The target was a secretion system C-terminal sorting domain-containing protein from Flavobacteriaceae, possibly a single domain of it. The binder was a 124-residue nanobody, numbered sequentially along its chain. Every structure and binding outcome here was predicted by computer, and none was measured.

Target sequence: MEGFSIYPNPVSNNVFTISSASSLEKQVKLYNTVGTLVLDKIVSNKQRINVSHLNAGIYILRVIENNKTATRKLVIK

Starting nanobody: QVQLVESGGGLVQAGGSLKVSCAASGRSISDDDVAWFRQAPGKEREFVSGIILGVITLYADSVKGRFTISRDNTKNTVSLQMDSLKPEDTAVYYCAASDKDDFDIENSKDWDYWGQGTQVTVSS

Predicted starting complex, target first:
């Protein structure tokens, strides 16, 4: 996924943002360390994503945009 | 600083099973993220499965439920058990490792250490 970015990571204020070179909608999935899906949203490019109700910890972030994916570690403080 | 060597590839009939293994040397990979990728002729190298942060197992949708990744830290190895094999699983299978904190797990270009690959051929 060209130009893919997450910020901030770590997430320190319960909100993070994702962006890419494309303005297309993105499906955002977040999994905890045992593989449970804990967030599944469709967002616009650079839309803020609230995680205030998730425990601090390490998560796997998967973002799907059209035919392309990005998979990253996300740290919530 | 690490060398990875795959083994266990071969020819198998559709519906069959095969286990590929990856032996690491030069250092322990117990703290690395580890993965299997595969590459069919004329295609890009694609993610198959990974063990991330030592505990999180990931699978490509095309292999989920048929393939099982495992790791043995005492032998410094990573293995991929492949069941219910299909002709479309035919590829060179590559072991990969990364000690980076932040990278795109399913993008082959983001992994630092690679084996030379082992050929898996599934006949109909």
């Amino acid at each position: 996924m060209e130009g893919f970015s997450i910020y901030p990571n770590p997430v320190s204020n319960n909100v993070f943002t994702i962006s890419s070179a494309s303005s297309l909608e993105k499906q955002v999935k977040l999994y905890n360390t045992v593989g449970t899906l804990v967030l599944d949203k469709i967002v616009s490019n650079k839309q803020r994503i609230n995680v205030s109700h998730l425990n601090a910890g390490i998560y796997i972030l998967r973002v799907i945009e059209n035919n392309k994916t990005a998979t990253r570690k996300l740290v919530i403080k | 600083q690490v060398q990875l060597v795959e083994s266990g590839g071969g020819l198998v009939q559709a519906g069959g099973s095969l286990k590929v293994s990856c032996a690491a040397s030069g250092r322990s990979i117990s703290d690395d993220d580890v993965a299997w990728f595969r590459q069919a002729p004329g295609k890009e190298r694609e993610f198959v499965s990974g063990i991330i942060l030592g505990v999180i197992t990931l699978y490509a949708d095309s292999v989920k439920g048929r393939f099982t990744i495992s790791r043995d830290n005492t032998k410094n190895t990573v293995s991929l058990q492949m069941d219910s094999l299909k002709p479309e699983d035919t590829a060179v299978y590559y072991c990969a490792a990364s000690d980076k904190d932040d990278f795109d797990i399913e993008n082959s270009k983001d992994w630092d250490y690679w084996g030379q690959g082992t050929q898996v051929t599934v006949s109909s």

The nanobody's CDR3 loop lay along a target strand. Its Asp101, Asp104 and Ile105 made hydrogen bonds there, while its Asp102 and Glu106 formed salt bridges with target Arg72 and Arg62, respectively. Asp33 in CDR1 paired with target Lys73. In CDR2, Ile52, Leu53 and Ile56 covered a patch made of target Thr33, Ile58, Ile60 and Lys73.

## Design 1: position 56

Ile56 in CDR2, which rested against target Thr33 and Ile60, was changed to Arg. Predicted binding was far worse than for the starting design, and no reliable pose emerged. A long, charged side chain probably suited this largely nonpolar patch poorly.

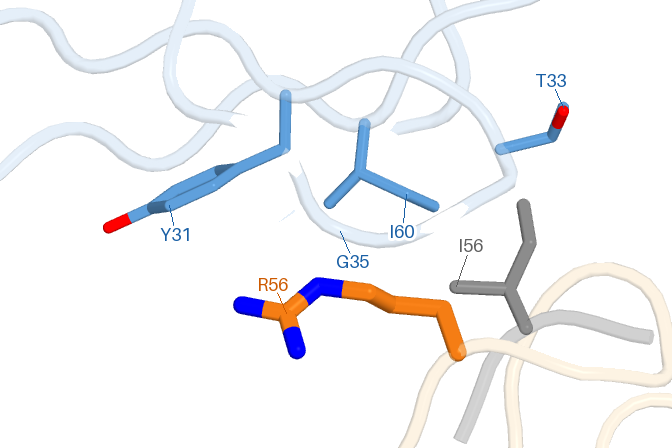
Ile56 to Arg near target Thr33 and Ile60, with the old side chain gray, the new one orange and target residues blue. Throughout, dashed lines are the polar contacts of just the one model drawn; the text follows the consensus of the predictions, so the two can differ.

## Design 2: position 101

Asp101 in CDR3, whose backbone hydrogen-bonded to target Lys73, became Phe. The computed effect on binding was favorable, and this became the working design. Phe kept the backbone bond and added packing against target Lys73 and Val75. The ring likely covered the valine and the lysine's hydrocarbon stem as Asp could not.

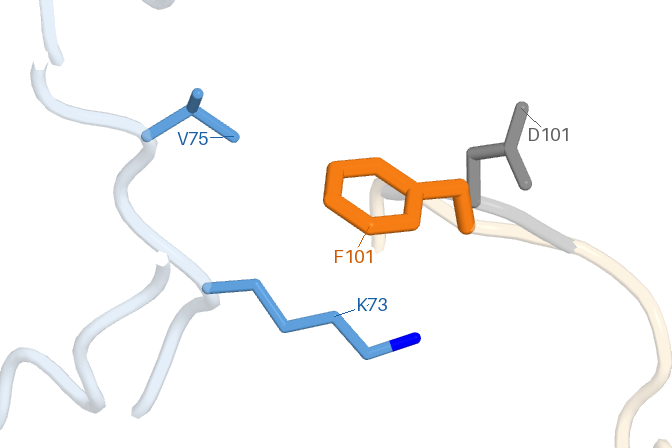
Asp101 to Phe, with target Lys73 and Val75.

## Design 3: position 103

Phe103 in CDR3, which only grazed target Thr71, Arg72 and Lys73, was changed to Asp. What followed was a large impairment of predicted binding, with no dependable pose. Such light contacts did not explain the loss; the ring may have supported the loop's shape.

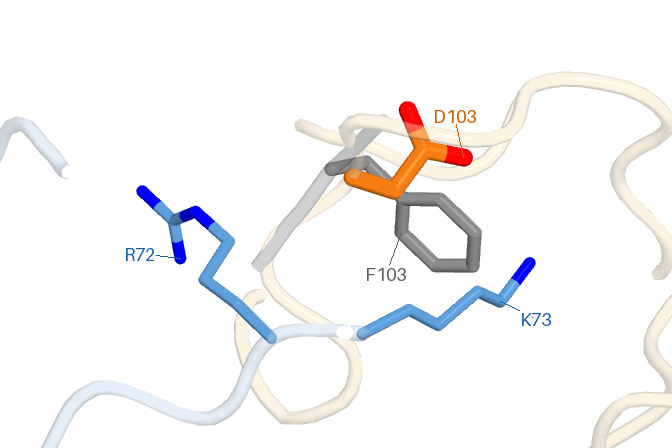
Phe103 to Asp, with target Arg72 and Lys73.

## Design 4: position 57

Thr57 in CDR2, which had no lasting target contact, became Lys. Modelled binding was on par with the working design, and the change was not kept. Lys made no lasting contact either, consistent with a position outside the interface.

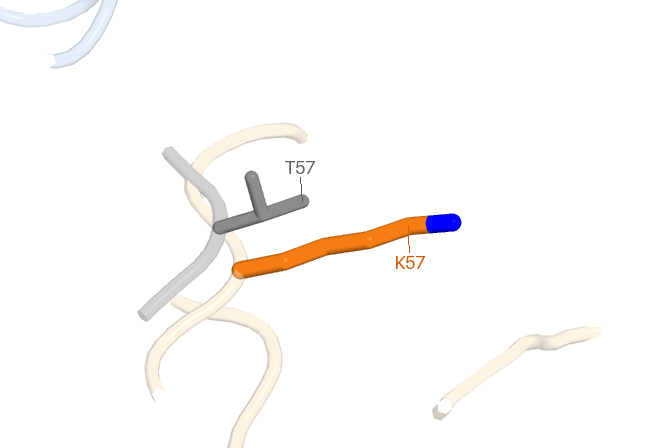
Thr57 to Lys, with no target residue close enough to draw.

## Design 5: position 105

Ile105 in CDR3 was changed to Glu. The Ile had packed against target Thr71 and shared a backbone-to-backbone hydrogen bond with it. The predicted effect on binding was strongly unfavorable, and the complex could not be placed with confidence. Glu has the same backbone groups, so lost nonpolar packing or a partly buried charge was the likelier cause.

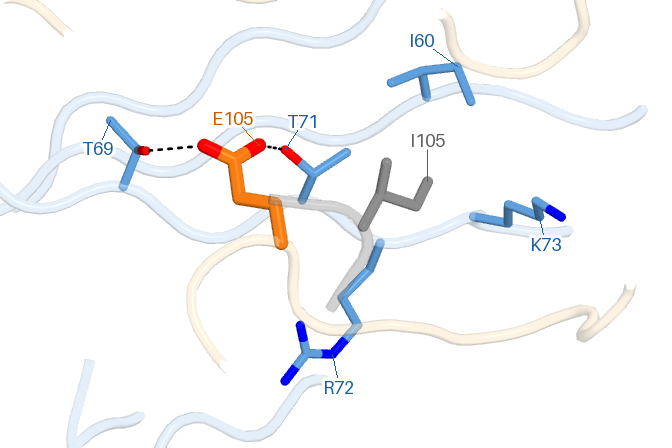
Ile105 to Glu, with target Ile60, Thr71 and Lys73.

## Design 6: positions 101 and 106

Phe101 went back to Asp, and Glu106 in CDR3 became Trp. Phe had contacted target Lys73 and Val75; Glu had paired with target Arg62 and both touched and hydrogen-bonded to target Thr71. Expected binding fell sharply, leaving no reliable pose. The reversion gave up an earlier gain and Trp may have crowded a polar site, but their shares were not separated.

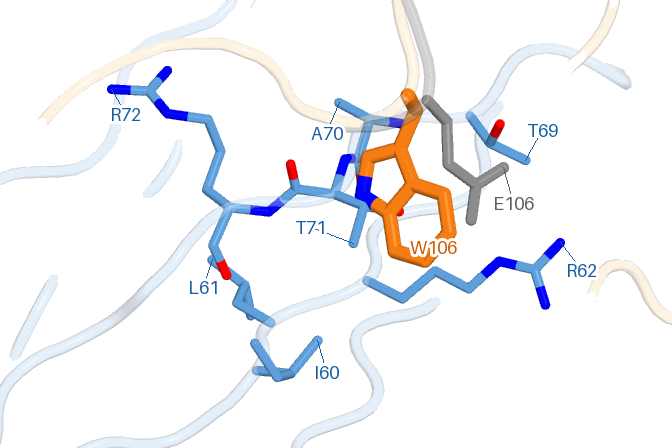
Glu106 to Trp laid onto the earlier design's pose, with target Arg62, Thr69 and Thr71.

## Design 7: positions 101 and 104

Phe101, lying against target Lys73 and Val75, became Tyr, and Asp104 in CDR3 became Leu. The Asp had touched target Ala70 and hydrogen-bonded to the backbone of target Thr71. Predicted binding was far worse than for the working design, and the pose was uncertain. Leu lacks a polar side chain and Tyr adds a hydroxyl near nonpolar surface; either could have been responsible.

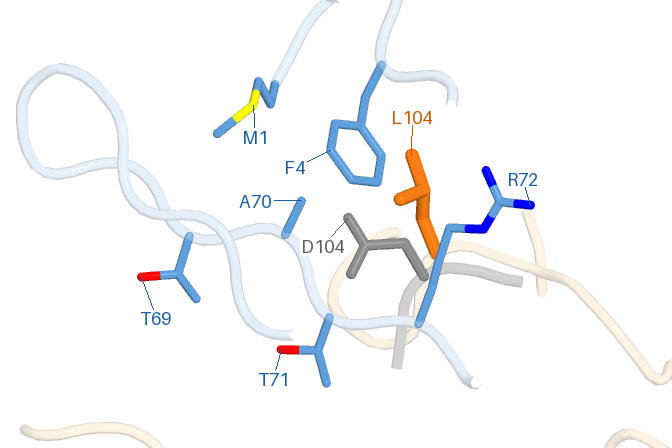
Asp104 to Leu, with target Ala70, Thr71 and Arg72.

## Design 8: positions 101 and 103

Phe101 to Leu was combined with Phe103 to Tyr. The first ring had packed against target Lys73 and Val75, while the second only skimmed the strand. The computed effect on binding was unfavorable. Tyr103 gained a backbone hydrogen bond to target Arg72, but Leu101 merely brushed target Lys73. The contacts lost at 101 seemed the likelier cause, though neither change was isolated here.

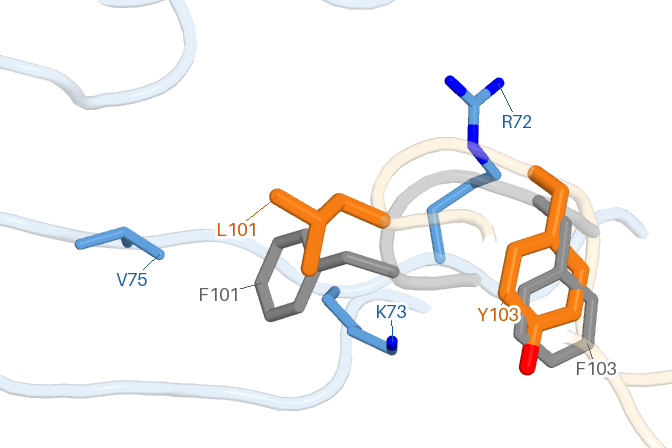
Phe101 to Leu and Phe103 to Tyr, with target Arg72, Lys73 and Val75.

## Design 9: positions 100 and 106

Lys100 in CDR3, in faint contact with target Lys73, became Trp. Glu106, which engaged target Arg62 and Thr71, became Asn. A large impairment of modelled binding followed, with no trustworthy pose. This design alone could not distinguish the added bulk at 100 from the lost charge at 106.

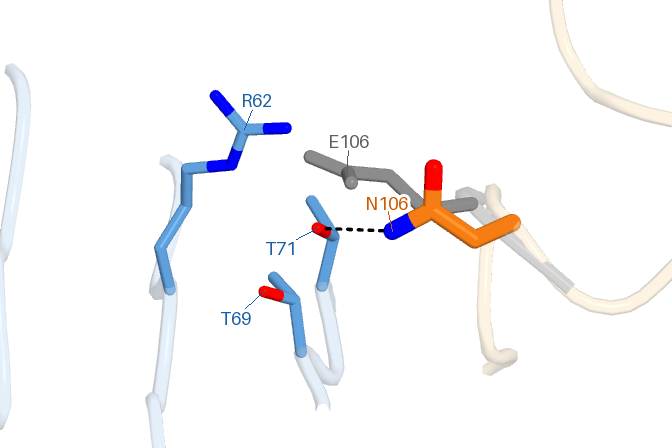
Glu106 to Asn, with target Arg62, Thr69 and Thr71.

## Design 10: position 56

Ile56, against target Thr33 and Ile60, was changed to Met. Predicted binding matched the working design, so Ile stayed. Met still touched target Ile60 and traded target Thr33 for Tyr31. Unlike Arg, it apparently preserved the patch's nonpolar packing.

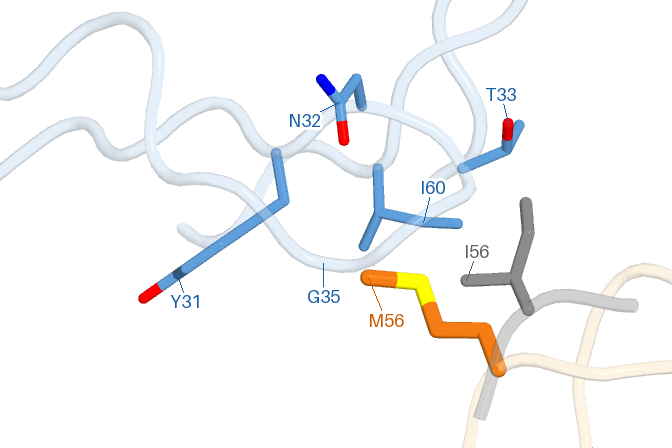
Ile56 to Met, with target Tyr31, Thr33 and Ile60.

## Design 11: position 106

Glu106, the partner of target Arg62 and Thr71, was changed to Asn on its own. The expected effect on binding was favorable, and this became the working design. Asn gave up the salt bridge but kept a hydrogen bond to target Thr71, added one to its backbone, and packed against target Thr69 and Ala70. The shorter amide seemed to fit the strand more closely. This also pointed to Trp100 as the problem in design 9.

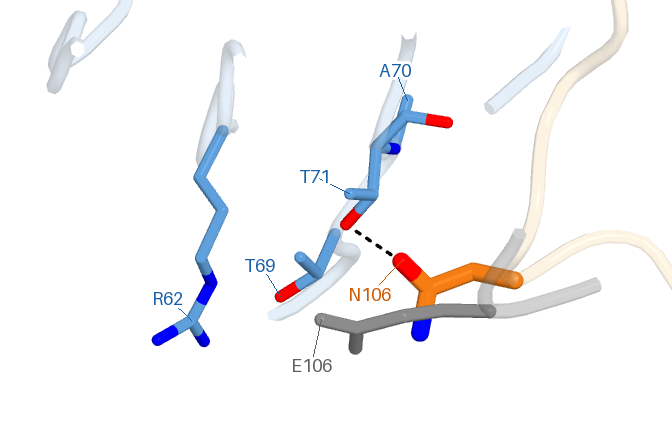
Glu106 to Asn, with target Arg62, Thr69, Ala70 and Thr71.

## Design 12: positions 55 and 56

In CDR2, Val55, which had no persistent target contact, became Asp, and Ile56, against target Thr33 and Ile60, became Val. Predicted binding was enhanced, and both changes entered the working design. Val56 touched the same two residues and Asp55 found no steady partner. The contacts did not explain the gain, and neither change could be credited alone.

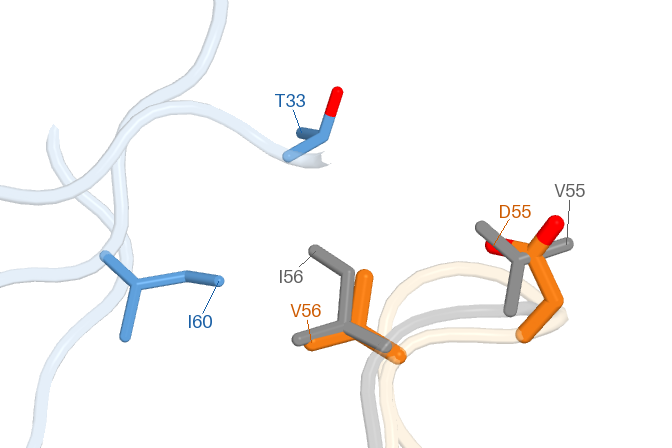
Val55 to Asp and Ile56 to Val, with target Thr33 and Ile60.

## Design 13: position 103

Phe103, lightly touching target Thr71, Arg72 and Lys73, became Trp. Computed binding was far worse than for the working design, and no pose was convincing. With Asp also poorly tolerated, the loop seemed to need a ring of about Phe's size.

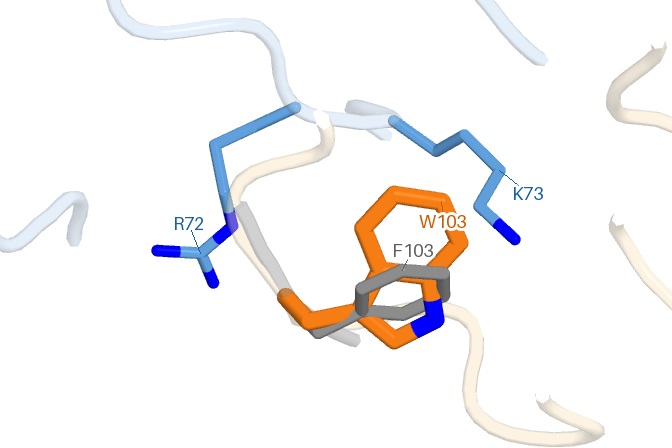
Phe103 to Trp laid onto the earlier design's pose, with target Arg72 and Lys73.

## Design 14: position 103

The same lightly touching Phe103 was changed to Tyr. The predicted effect on binding was neutral, and Phe was retained. Tyr again made a backbone hydrogen bond to target Arg72, and its similar ring probably preserved the loop. This further implicated Leu101 in design 8, although the surrounding sequence now differed.

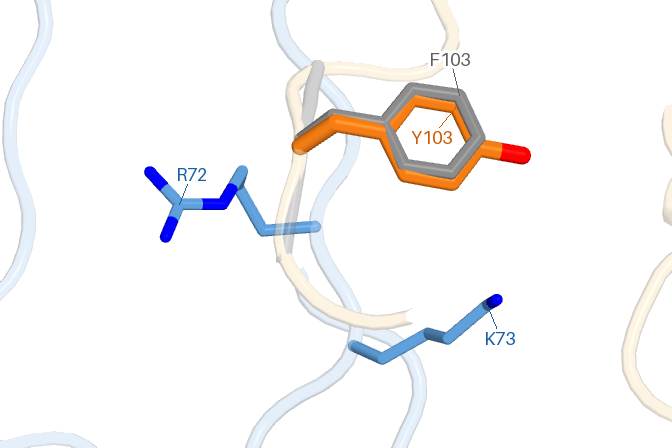
Phe103 to Tyr, with target Arg72 and Lys73.

## Design 15: positions 53 and 102

Leu53 in CDR2, packed against target Ile58 and Lys73, became Ala. Asp102 in CDR3, salt-bridged to target Arg72, became Thr. Modelled binding was severely impaired, and the pose became unreliable. Nonpolar bulk and a charge pair were removed together, so either or both could have mattered.

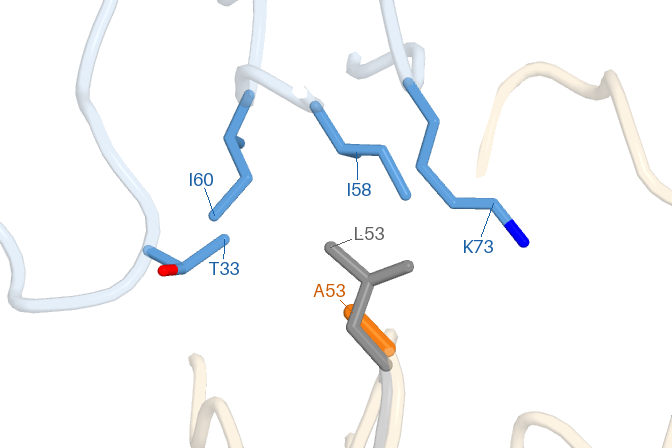
Leu53 to Ala laid onto the earlier design's pose, with target Ile58 and Lys73.

## Design 16: position 104

Asp104, which touched target Ala70 and bonded to the backbone of target Thr71, became Thr. Predicted binding was far worse than for the working design. Thr packed against target Ala70 and Arg72 but lost the hydrogen bond.

Nearby, the binder's Asn106 lost its packing on target Thr69 and one bond to target Thr71. New contacts, from binder Asp102, Ile105 and Asn106 to target Asn9, Arg72 and the Thr69 backbone respectively, did not compensate. Asp104 probably held the loop in position, which would also fit design 7.

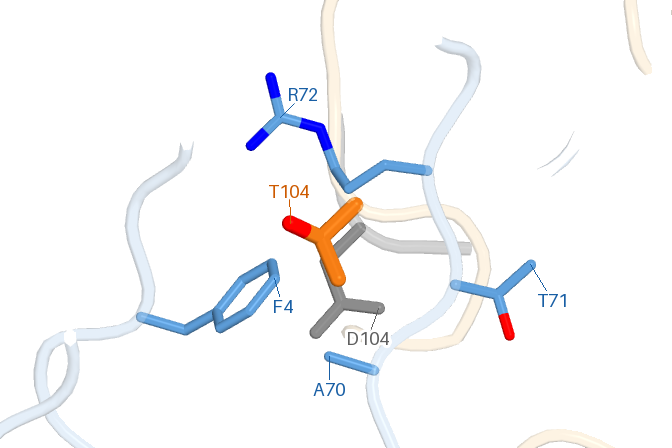
Asp104 to Thr, with target Ala70, Thr71 and Arg72.

## Design 17: position 53

Leu53, against target Ile58 and Lys73, became Trp. The computed effect on binding was strongly unfavorable. Trp kept both contacts and reached target Val75, but the binder's Phe101 lost contact with target Ile58. The larger ring apparently competed with Phe101 for the same surface.

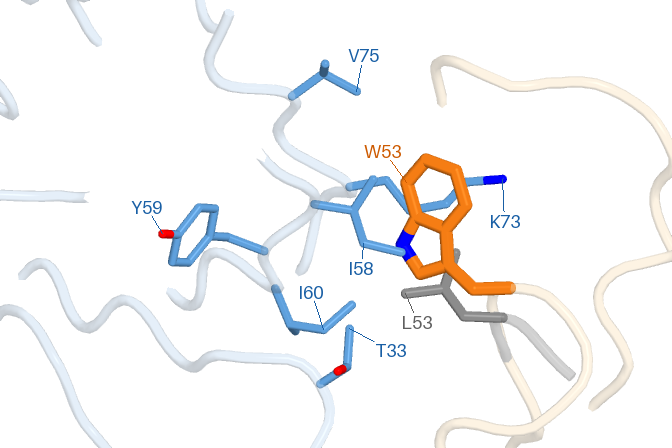
Leu53 to Trp, with target Ile58, Lys73 and Val75.

## What the predictions favored

Design 12 was the best overall, carrying Val55 to Asp, Ile56 to Val, Asp101 to Phe and Glu106 to Asn. Its predicted binding was far better than the starting design's, with a confidently modelled interface.

Final nanobody: QVQLVESGGGLVQAGGSLKVSCAASGRSISDDDVAWFRQAPGKEREFVSGIILGDVTLYADSVKGRFTISRDNTKNTVSLQMDSLKPEDTAVYYCAASDKFDFDINNSKDWDYWGQGTQVTVSS

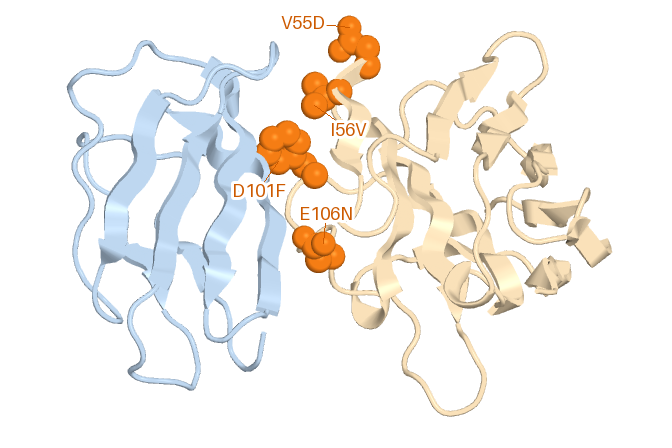
The final complex, with the target pale blue, the binder pale orange and side chains that differ from the start as orange spheres.

The predictions favored a CDR3 fitted closely to the target strand from Thr69 to Val75. On the binder, that meant Phe101 covering target Ile58, Lys73 and Val75, a Phe or Tyr ring at 103, and Asp104, nonpolar Ile105 and the short amide of Asn106 all hydrogen-bonding to target Thr71.

In CDR2, they favored moderately sized nonpolar side chains: Leu53 against target Ile58, and Val, Ile or Met at 56 against target Ile60. Binder Asp33, Asp102 and framework Asp61 paired with target Lys73, Arg72 and Arg62, respectively, though none was tested alone.

The changes to avoid, by these predictions, were Arg at 56, Asp at 103, Thr at 104, Glu at 105, and Trp at 53, 103 and probably 100.